Changes to a nanobody against a VapC family toxin

The target is a bacterial type II toxin-antitoxin system VapC family toxin.

Target sequence: MIGIDTNVLVRLVVRDDEPQFQAAYALFQNESIWIADSVVLETEWVLRYAYAYSRQEIVQTFRRLFGLKQVHLTDSARMHQVLAWHEQGLDVADALHMAASRSAKGFASFDQKLVKRAHALGMPFVQDLNS

Starting nanobody, numbered sequentially rather than by an antibody convention: QVQLVESGGGLVQAGGSLRLSCTASGRTSDLGLVAWFRQAPGKERDRVSAIVWSSGITWYHDSVKGRFTISRDNAKNTVYLQMNSLKPEDTAVYYCAALGPYSSGSEDEYDYWGQGTQVTVSS

Structure prediction before any mutation:
Amino acid sequence: MIGIDTNVLVRLVVRDDEPQFQAAYALFQNESIWIADSVVLETEWVLRYAYAYSRQEIVQTFRRLFGLKQVHLTDSARMHQVLAWHEQGLDVADALHMAASRSAKGFASFDQKLVKRAHALGMPFVQDLNS
Amino acid sequence: QVQLVESGGGLVQAGGSLRLSCTASGRTSDLGLVAWFRQAPGKERDRVSAIVWSSGITWYHDSVKGRFTISRDNAKNTVYLQMNSLKPEDTAVYYCAALGPYSSGSEDEYDYWGQGTQVTVSS
């Protein structure tokens, strides 16, 4: 099993550098691939801001990628929940932070828009520290 | 805050080369994505190239791919745009812009902008 960085993943997904795409593609064909949550977060940020991917394009891209049998995540079920929340309007990073904190008694934030959205989605106890 | 200062613009003949520099000062931990934009008279501003500060991942507009190279020097807090095989249609004011690493704003709105540097390519 081999871990990959964000650049390997971005070149595979976007295919804007053909030599690096072919190298990344060959790696995925011949190895079991580990993708850390930090790499998932950075990849999402890069696709959104450097490549202008929409919310729907991000969800579709990650569902295809994480559905490959050679791809391994820290917690696949949690990541699928994160993508479902992202599809409903939550940023991927926020969704992951909250999903990774499910064993805590609550989740605190200063971001009122985040808190309102989380409550509308039926999330665990999310506290607005401004109130 | 971050302050961005461009340099390296000028006049060059078609087929020539220029190297632009964008030096950042102030709170440089706020650099997430650094981009070069250009605007010709009467045209909309277009993003030419970008580099992700943490990972070094680069992006190029199709019109410059293969001719322009973006790079960075972390020690100098500087981003470079090496422009080769210049064409008259590359004539524009070039702006350096930066987006913070924790930005949740619009993809089209950058947090910091330089004042611009003129690039003129004569035929």

All structures, and every verdict on whether a change strengthens, weakens or preserves binding, are computed rather than measured.

Step 1. Upon P101E, the complex is predicted to form less readily. In the starting design, the backbone of P101 in CDR3 hydrogen-bonds to the target's W45. The variant cannot be placed reliably on the target, so its contacts offer no explanation, though a negative charge may be unwelcome here. The starting design remains the incumbent, the best so far.

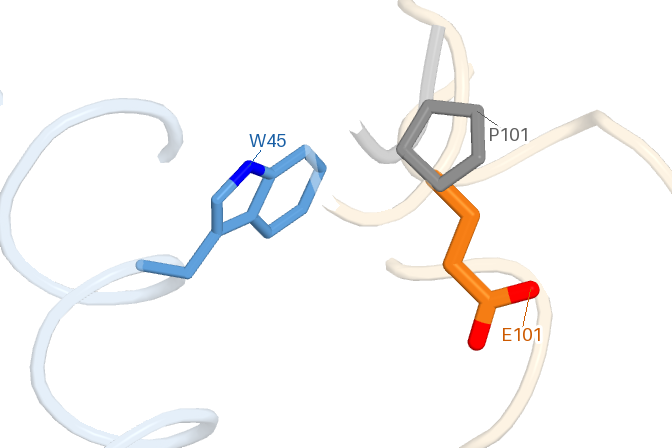
P101E beside the target's W45, with the old side chain in gray, the new one in orange and target residues in blue. The close-ups each come from a single predicted structure, whose polar contacts are dashed; only those that persist from model to model count as bonds in the text.

Step 2. The S55L/L99R variant gains considerably in predicted affinity. In CDR2, S55 only grazes the target's E42, whereas leucine rests against both T6 and E42. In CDR3, R99 lies against the target's Y49, as L99 did. The binder's Y102 now meets and hydrogen-bonds to E42, while S54 loses its bond to that residue. I57 trades the target's T6 for Y51, and T58 loses a hydrogen bond to the target's R11. Leucine plausibly fills space that serine left empty, but this step cannot divide the credit. Both changes enter the incumbent.

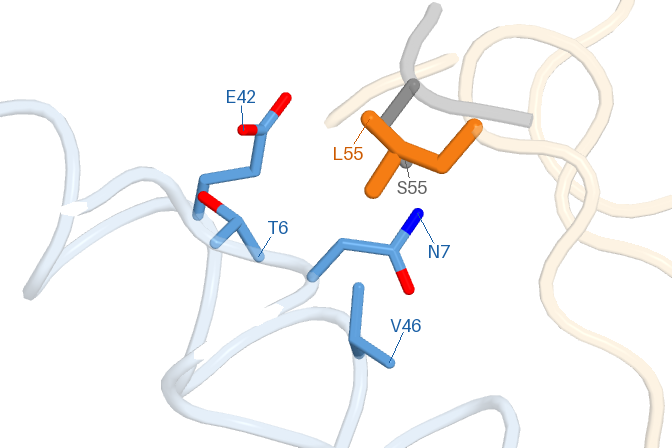
S55L with the target's T6, N7, E42 and V46.

Step 3. Computed for I57L: much tighter binding to the target. In CDR2, isoleucine touches the target's N7, V10, V46 and Y51, while leucine keeps only N7 and V10. The contacts therefore do not explain the gain. Leucine branches farther from the backbone and may sit against this helix with less strain. The incumbent is now S55L/I57L/L99R.

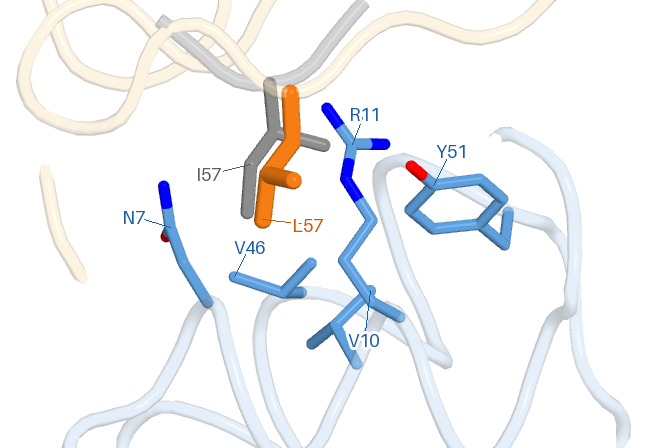
I57L with the target's N7, V10, R11, V46 and Y51.

Step 4. Upon G105E/S106F, the modelled complex forms less readily. The backbone of G105 in CDR3 hydrogen-bonds to the target's Y49, but glutamate finds no lasting contact. F106, like the serine before it, only brushes Y49. The binder's S103 loses its backbone bond to the target's W45, although L55 gains contact with the target's N7. The loop may need glycine's flexibility to present its backbone, but either change could be responsible. Neither is kept.

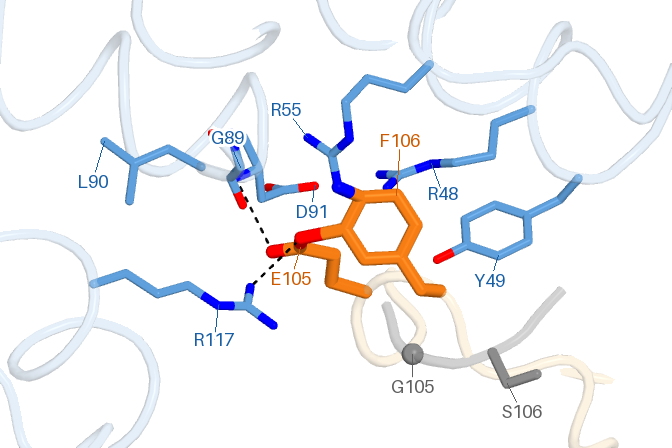
G105E/S106F with target residues including R48, Y49 and D91.

Step 5. The L55F variant loses a great deal of predicted affinity. Phenylalanine retains leucine's contacts with the target's T6 and E42 and its backbone bond to N7, and adds side-chain contact with N7 and V46. Its neighbors pay a price: V52 leaves the target's V46, W59 leaves A50, and the backbone bond of T58 moves from Y51 to R11. The binder's P101 regains a backbone bond to the target's W45. The ring seems to crowd CDR2 out of position. The incumbent keeps leucine.

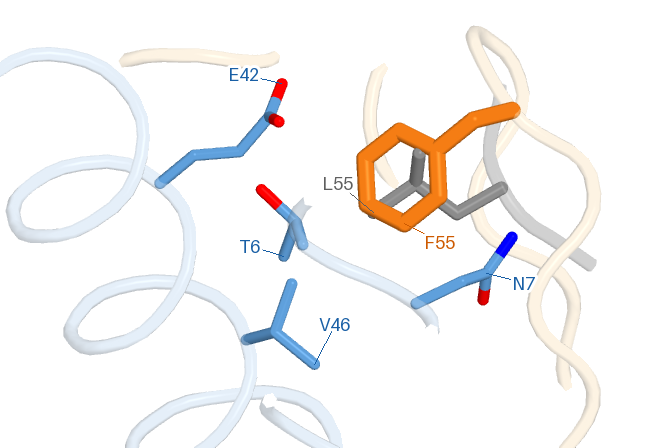
L55F with the target's T6, N7, E42 and V46.

Step 6. Computed for L33V/T58I: much weaker binding. L33 in CDR1 lies against the target's W45, Y49 and A50, and the shorter valine no longer reaches Y49. In CDR2, T58 makes a backbone bond to the target's Y51, while isoleucine only skims D16 and Y51. The binder's R47 loses its bond to A50, and Y102 and S103 lose their hold on W45. New hydrogen bonds from the binder's R99 and Y110 to Y49, and contact between P101 and W45, apparently fail to compensate. Both changes remove an interaction, so the blame cannot be assigned. The incumbent stands.

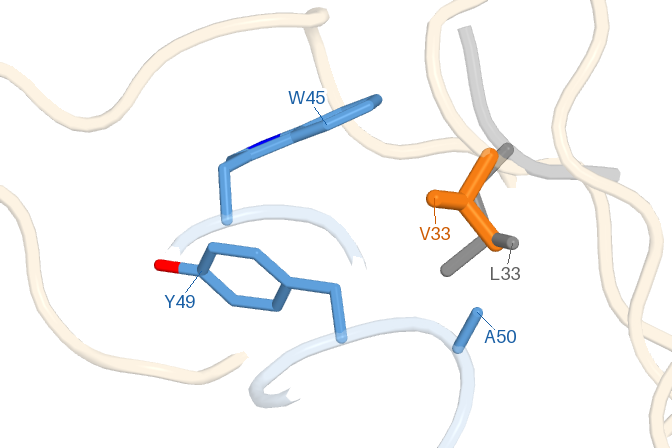
L33V with the target's W45, Y49 and A50.

Step 7. Upon L33N, the complex is predicted to form far less readily. Leucine covers the target's W45, Y49 and A50, whereas the asparagine variant yields no trustworthy arrangement with the target. An amide probably suits this largely nonpolar patch poorly, since it must shed water to be buried there. L33 stays.

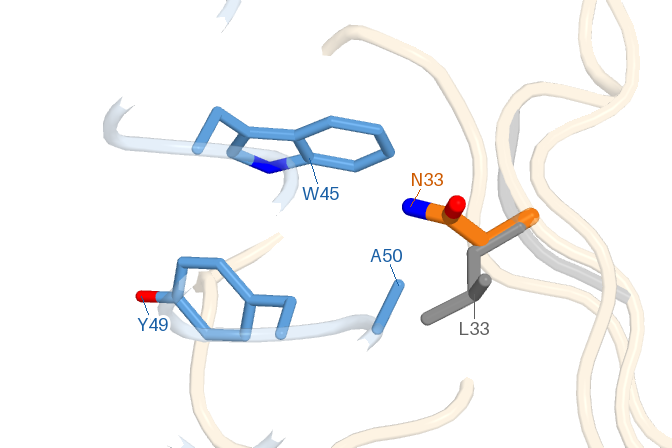
L33N, laid onto the earlier design's pose, with the target's W45, Y49 and A50.

Step 8. The L55Q/S104Y variant loses predicted affinity. Glutamine touches the target's N7 and hydrogen-bonds to E42, but gives up leucine's contact with T6 and its backbone bond to N7. The binder's L57 also loses N7. In CDR3, S104 only grazes the target's Y49 and D91, while tyrosine settles against W45, Y49 and A93. Losses in CDR2 may outweigh this added surface, though the tyrosine's own effect is unknown. Neither change is kept.

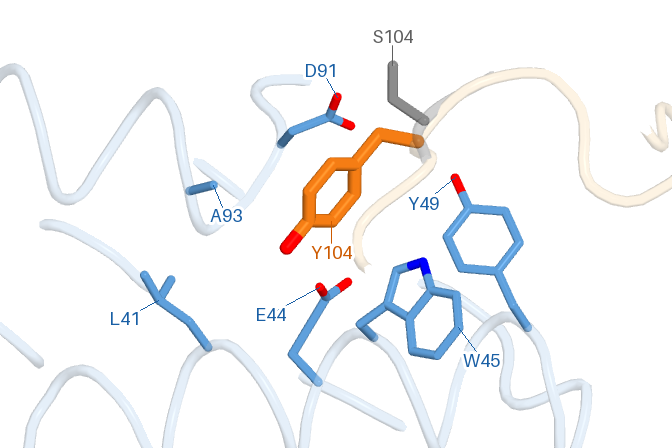
S104Y with target residues including W45, Y49, D91 and A93.

Step 9. Computed for L55S: much weaker binding. The restored serine hydrogen-bonds to the target's N7 but gives up leucine's contacts with T6 and E42. The binder's Y102 also loses its hydrogen bond to E42, while R47 gains contact with the target's A50. Because R99 is still present, this reversal isolates the value of L55 and suggests that it supplied much of the gain in step 2. The incumbent is unchanged.

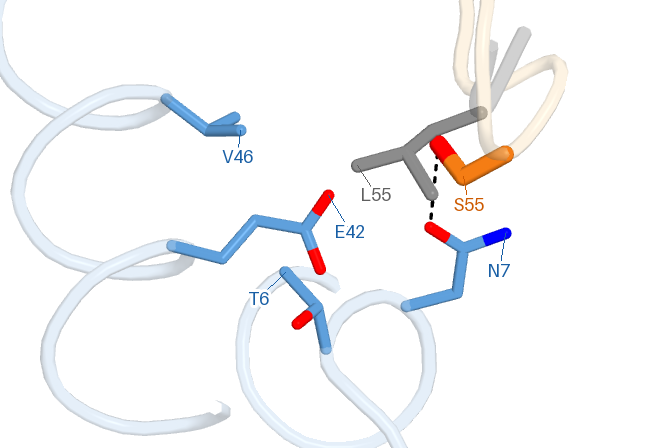
L55S with the target's T6, N7, E42 and V46.

Step 10. Upon L55Y/W59I, the modelled complex forms far less readily. Tyrosine preserves leucine's contacts and adds a hydrogen bond to the target's E42. In CDR2, W59 spans the target's A50 and Y51, but isoleucine reaches only Y51. The binder's L57 gains the target's R11, while L33 and R47 lose their interactions with Y49 and T58 loses its bond to Y51. A ring at 55 may again displace CDR2, and the smaller residue at 59 may add to the damage. Both changes are dropped.

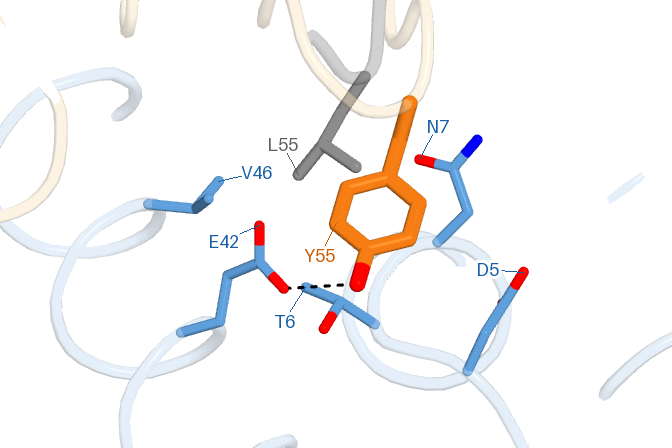
L55Y with the target's D5, T6, N7, E42 and V46.

Step 11. The P101K variant roughly keeps its predicted affinity. In the incumbent, P101 has only slight contact with the target's W45. Lysine makes no persistent contact, and the binder's L33 loses W45. Proline thus seems dispensable, and the result of step 1 may reflect glutamate's charge, although that change was made in a different background. With no clear gain, P101 stays.

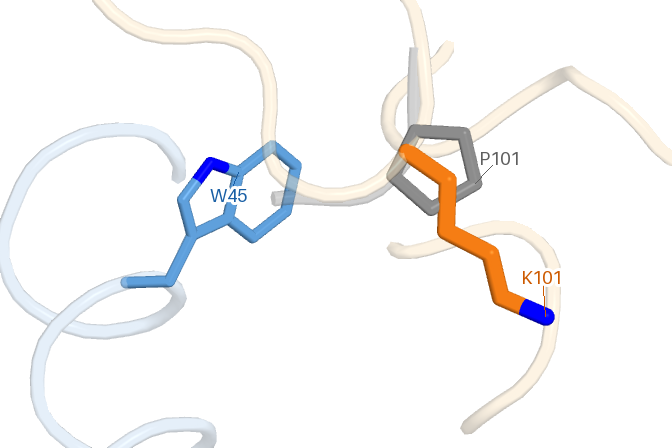
P101K beside the target's W45.

Step 12. Computed for V52A/S103N: much weaker binding. V52 in CDR2 sits against the target's V46, which alanine is too short to reach consistently. In CDR3, N103 keeps serine's backbone bond to the target's W45 and adds one to Y49. The lost nonpolar contact is the likelier cause, but the changes are not tested separately. The incumbent stands.

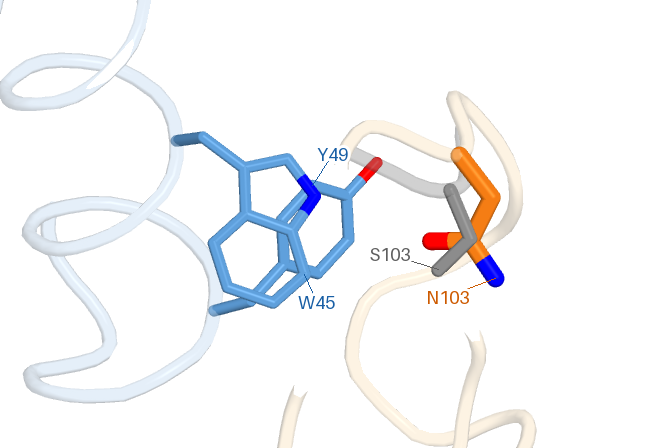
S103N with the target's W45 and Y49.

Step 13. Upon L55D/G105S, the complex is predicted to form far less readily. The incumbent holds the target's T6, N7 and E42 through L55, and Y49 through the backbone of G105. The variant has no dependable pose for comparison. Aspartate would put a negative charge beside E42, and serine could restrict the CDR3 backbone, so either might be at fault. Neither is kept.

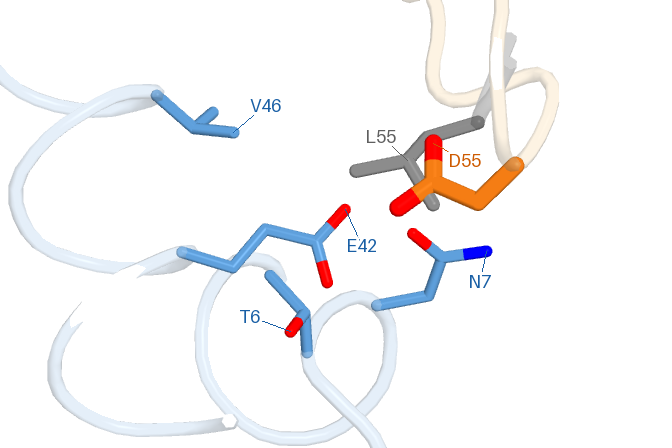
L55D with the target's T6, N7, E42 and V46.

Step 14. The S103R/S104K variant keeps about the same predicted affinity. Arginine preserves the backbone bond from position 103 to the target's W45. Where S104 only brushes the target's Y49 and D91, lysine lies against D91 and forms salt bridges with D91 and D94. These may be worth little because they are exposed to water and tie down a flexible side chain. The incumbent is retained.

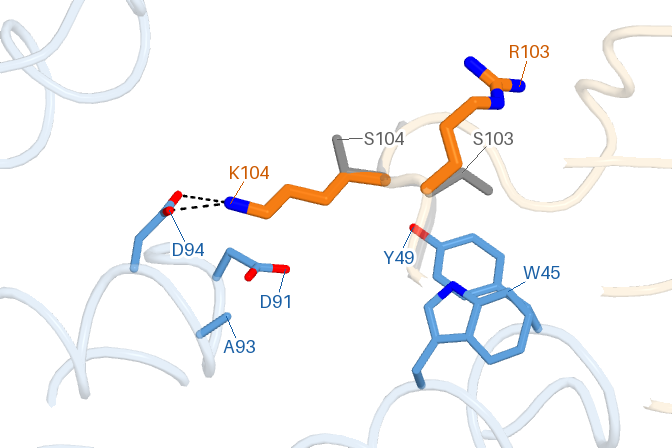
S103R/S104K with the target's W45, Y49, D91, A93 and D94.

Step 15. Computed for G32N/L33F: much weaker binding. In the incumbent's CDR1, G32 skims the target's W45 and L33 fits against W45, Y49 and A50. No reliable complex emerges for the variant. Phenylalanine may be too large for this spot, or the loop may need its glycine. Both changes are dropped.

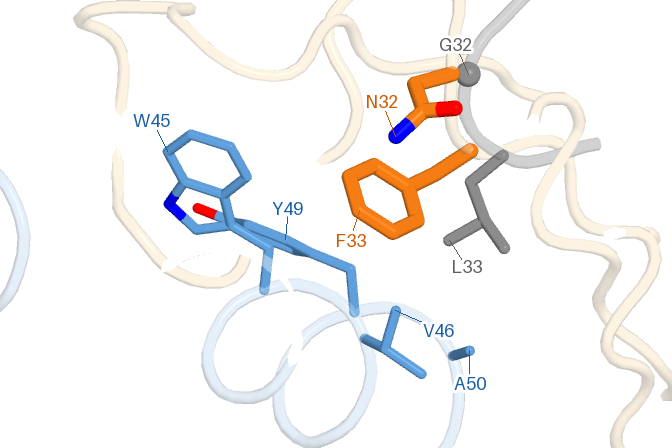
G32N/L33F with the target's W45, V46, Y49 and A50.

The best design overall is S55L/I57L/L99R, from step 3. Its predicted binding is far stronger than that of the starting design, and its interface is modelled with confidence.

Final sequence: QVQLVESGGGLVQAGGSLRLSCTASGRTSDLGLVAWFRQAPGKERDRVSAIVWSLGLTWYHDSVKGRFTISRDNAKNTVYLQMNSLKPEDTAVYYCAARGPYSSGSEDEYDYWGQGTQVTVSS

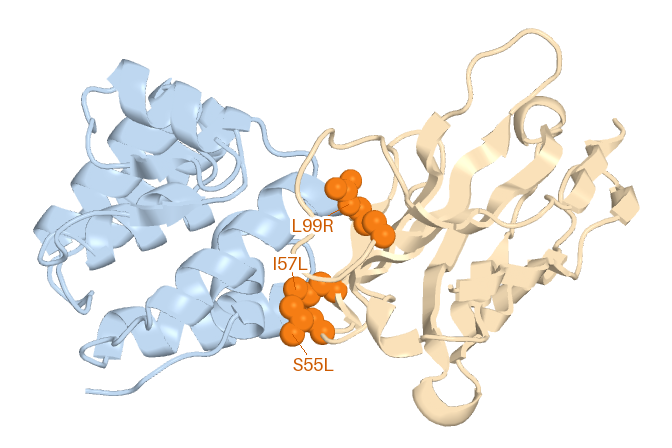
The whole final complex, with the target in pale blue, the binder in pale orange and the side chains that differ from the start as orange spheres.

Against this largely helical site, the predictions favor medium-sized nonpolar side chains that fit closely. The clearest preferences are in CDR2: leucine at binder position 55 against the target's T6 and E42, and leucine rather than isoleucine at 57 against N7 and V10. In CDR1, they favor L33 against the target's W45, Y49 and A50. The binder's V52, on V46, and W59, on A50 and Y51, also look worth keeping, though each is replaced only alongside another change.

Hydrogen bonds surround this core in the model. The framework's R47 binds the backbone of the target's Y49 and A50, and the binder's Y102 binds E42. The backbones of T58, S103 and G105 bind the target's Y51, W45 and Y49, respectively. The binder's R99 and E107 also lie against Y49, although the benefit of R99 alone is unknown. Positive charge at binder positions 101, 103 and 104 appears tolerated but brings no clear gain.

The predictions disfavor serine or phenylalanine at 55, asparagine at 33 and glutamate at 101. On the weaker evidence of paired changes, they also argue against other polar, acidic or aromatic residues at 55, a smaller or larger residue at 33, and replacing G105. An added contact or hydrogen bond appears to be of little use when it displaces those already holding the loops on the target.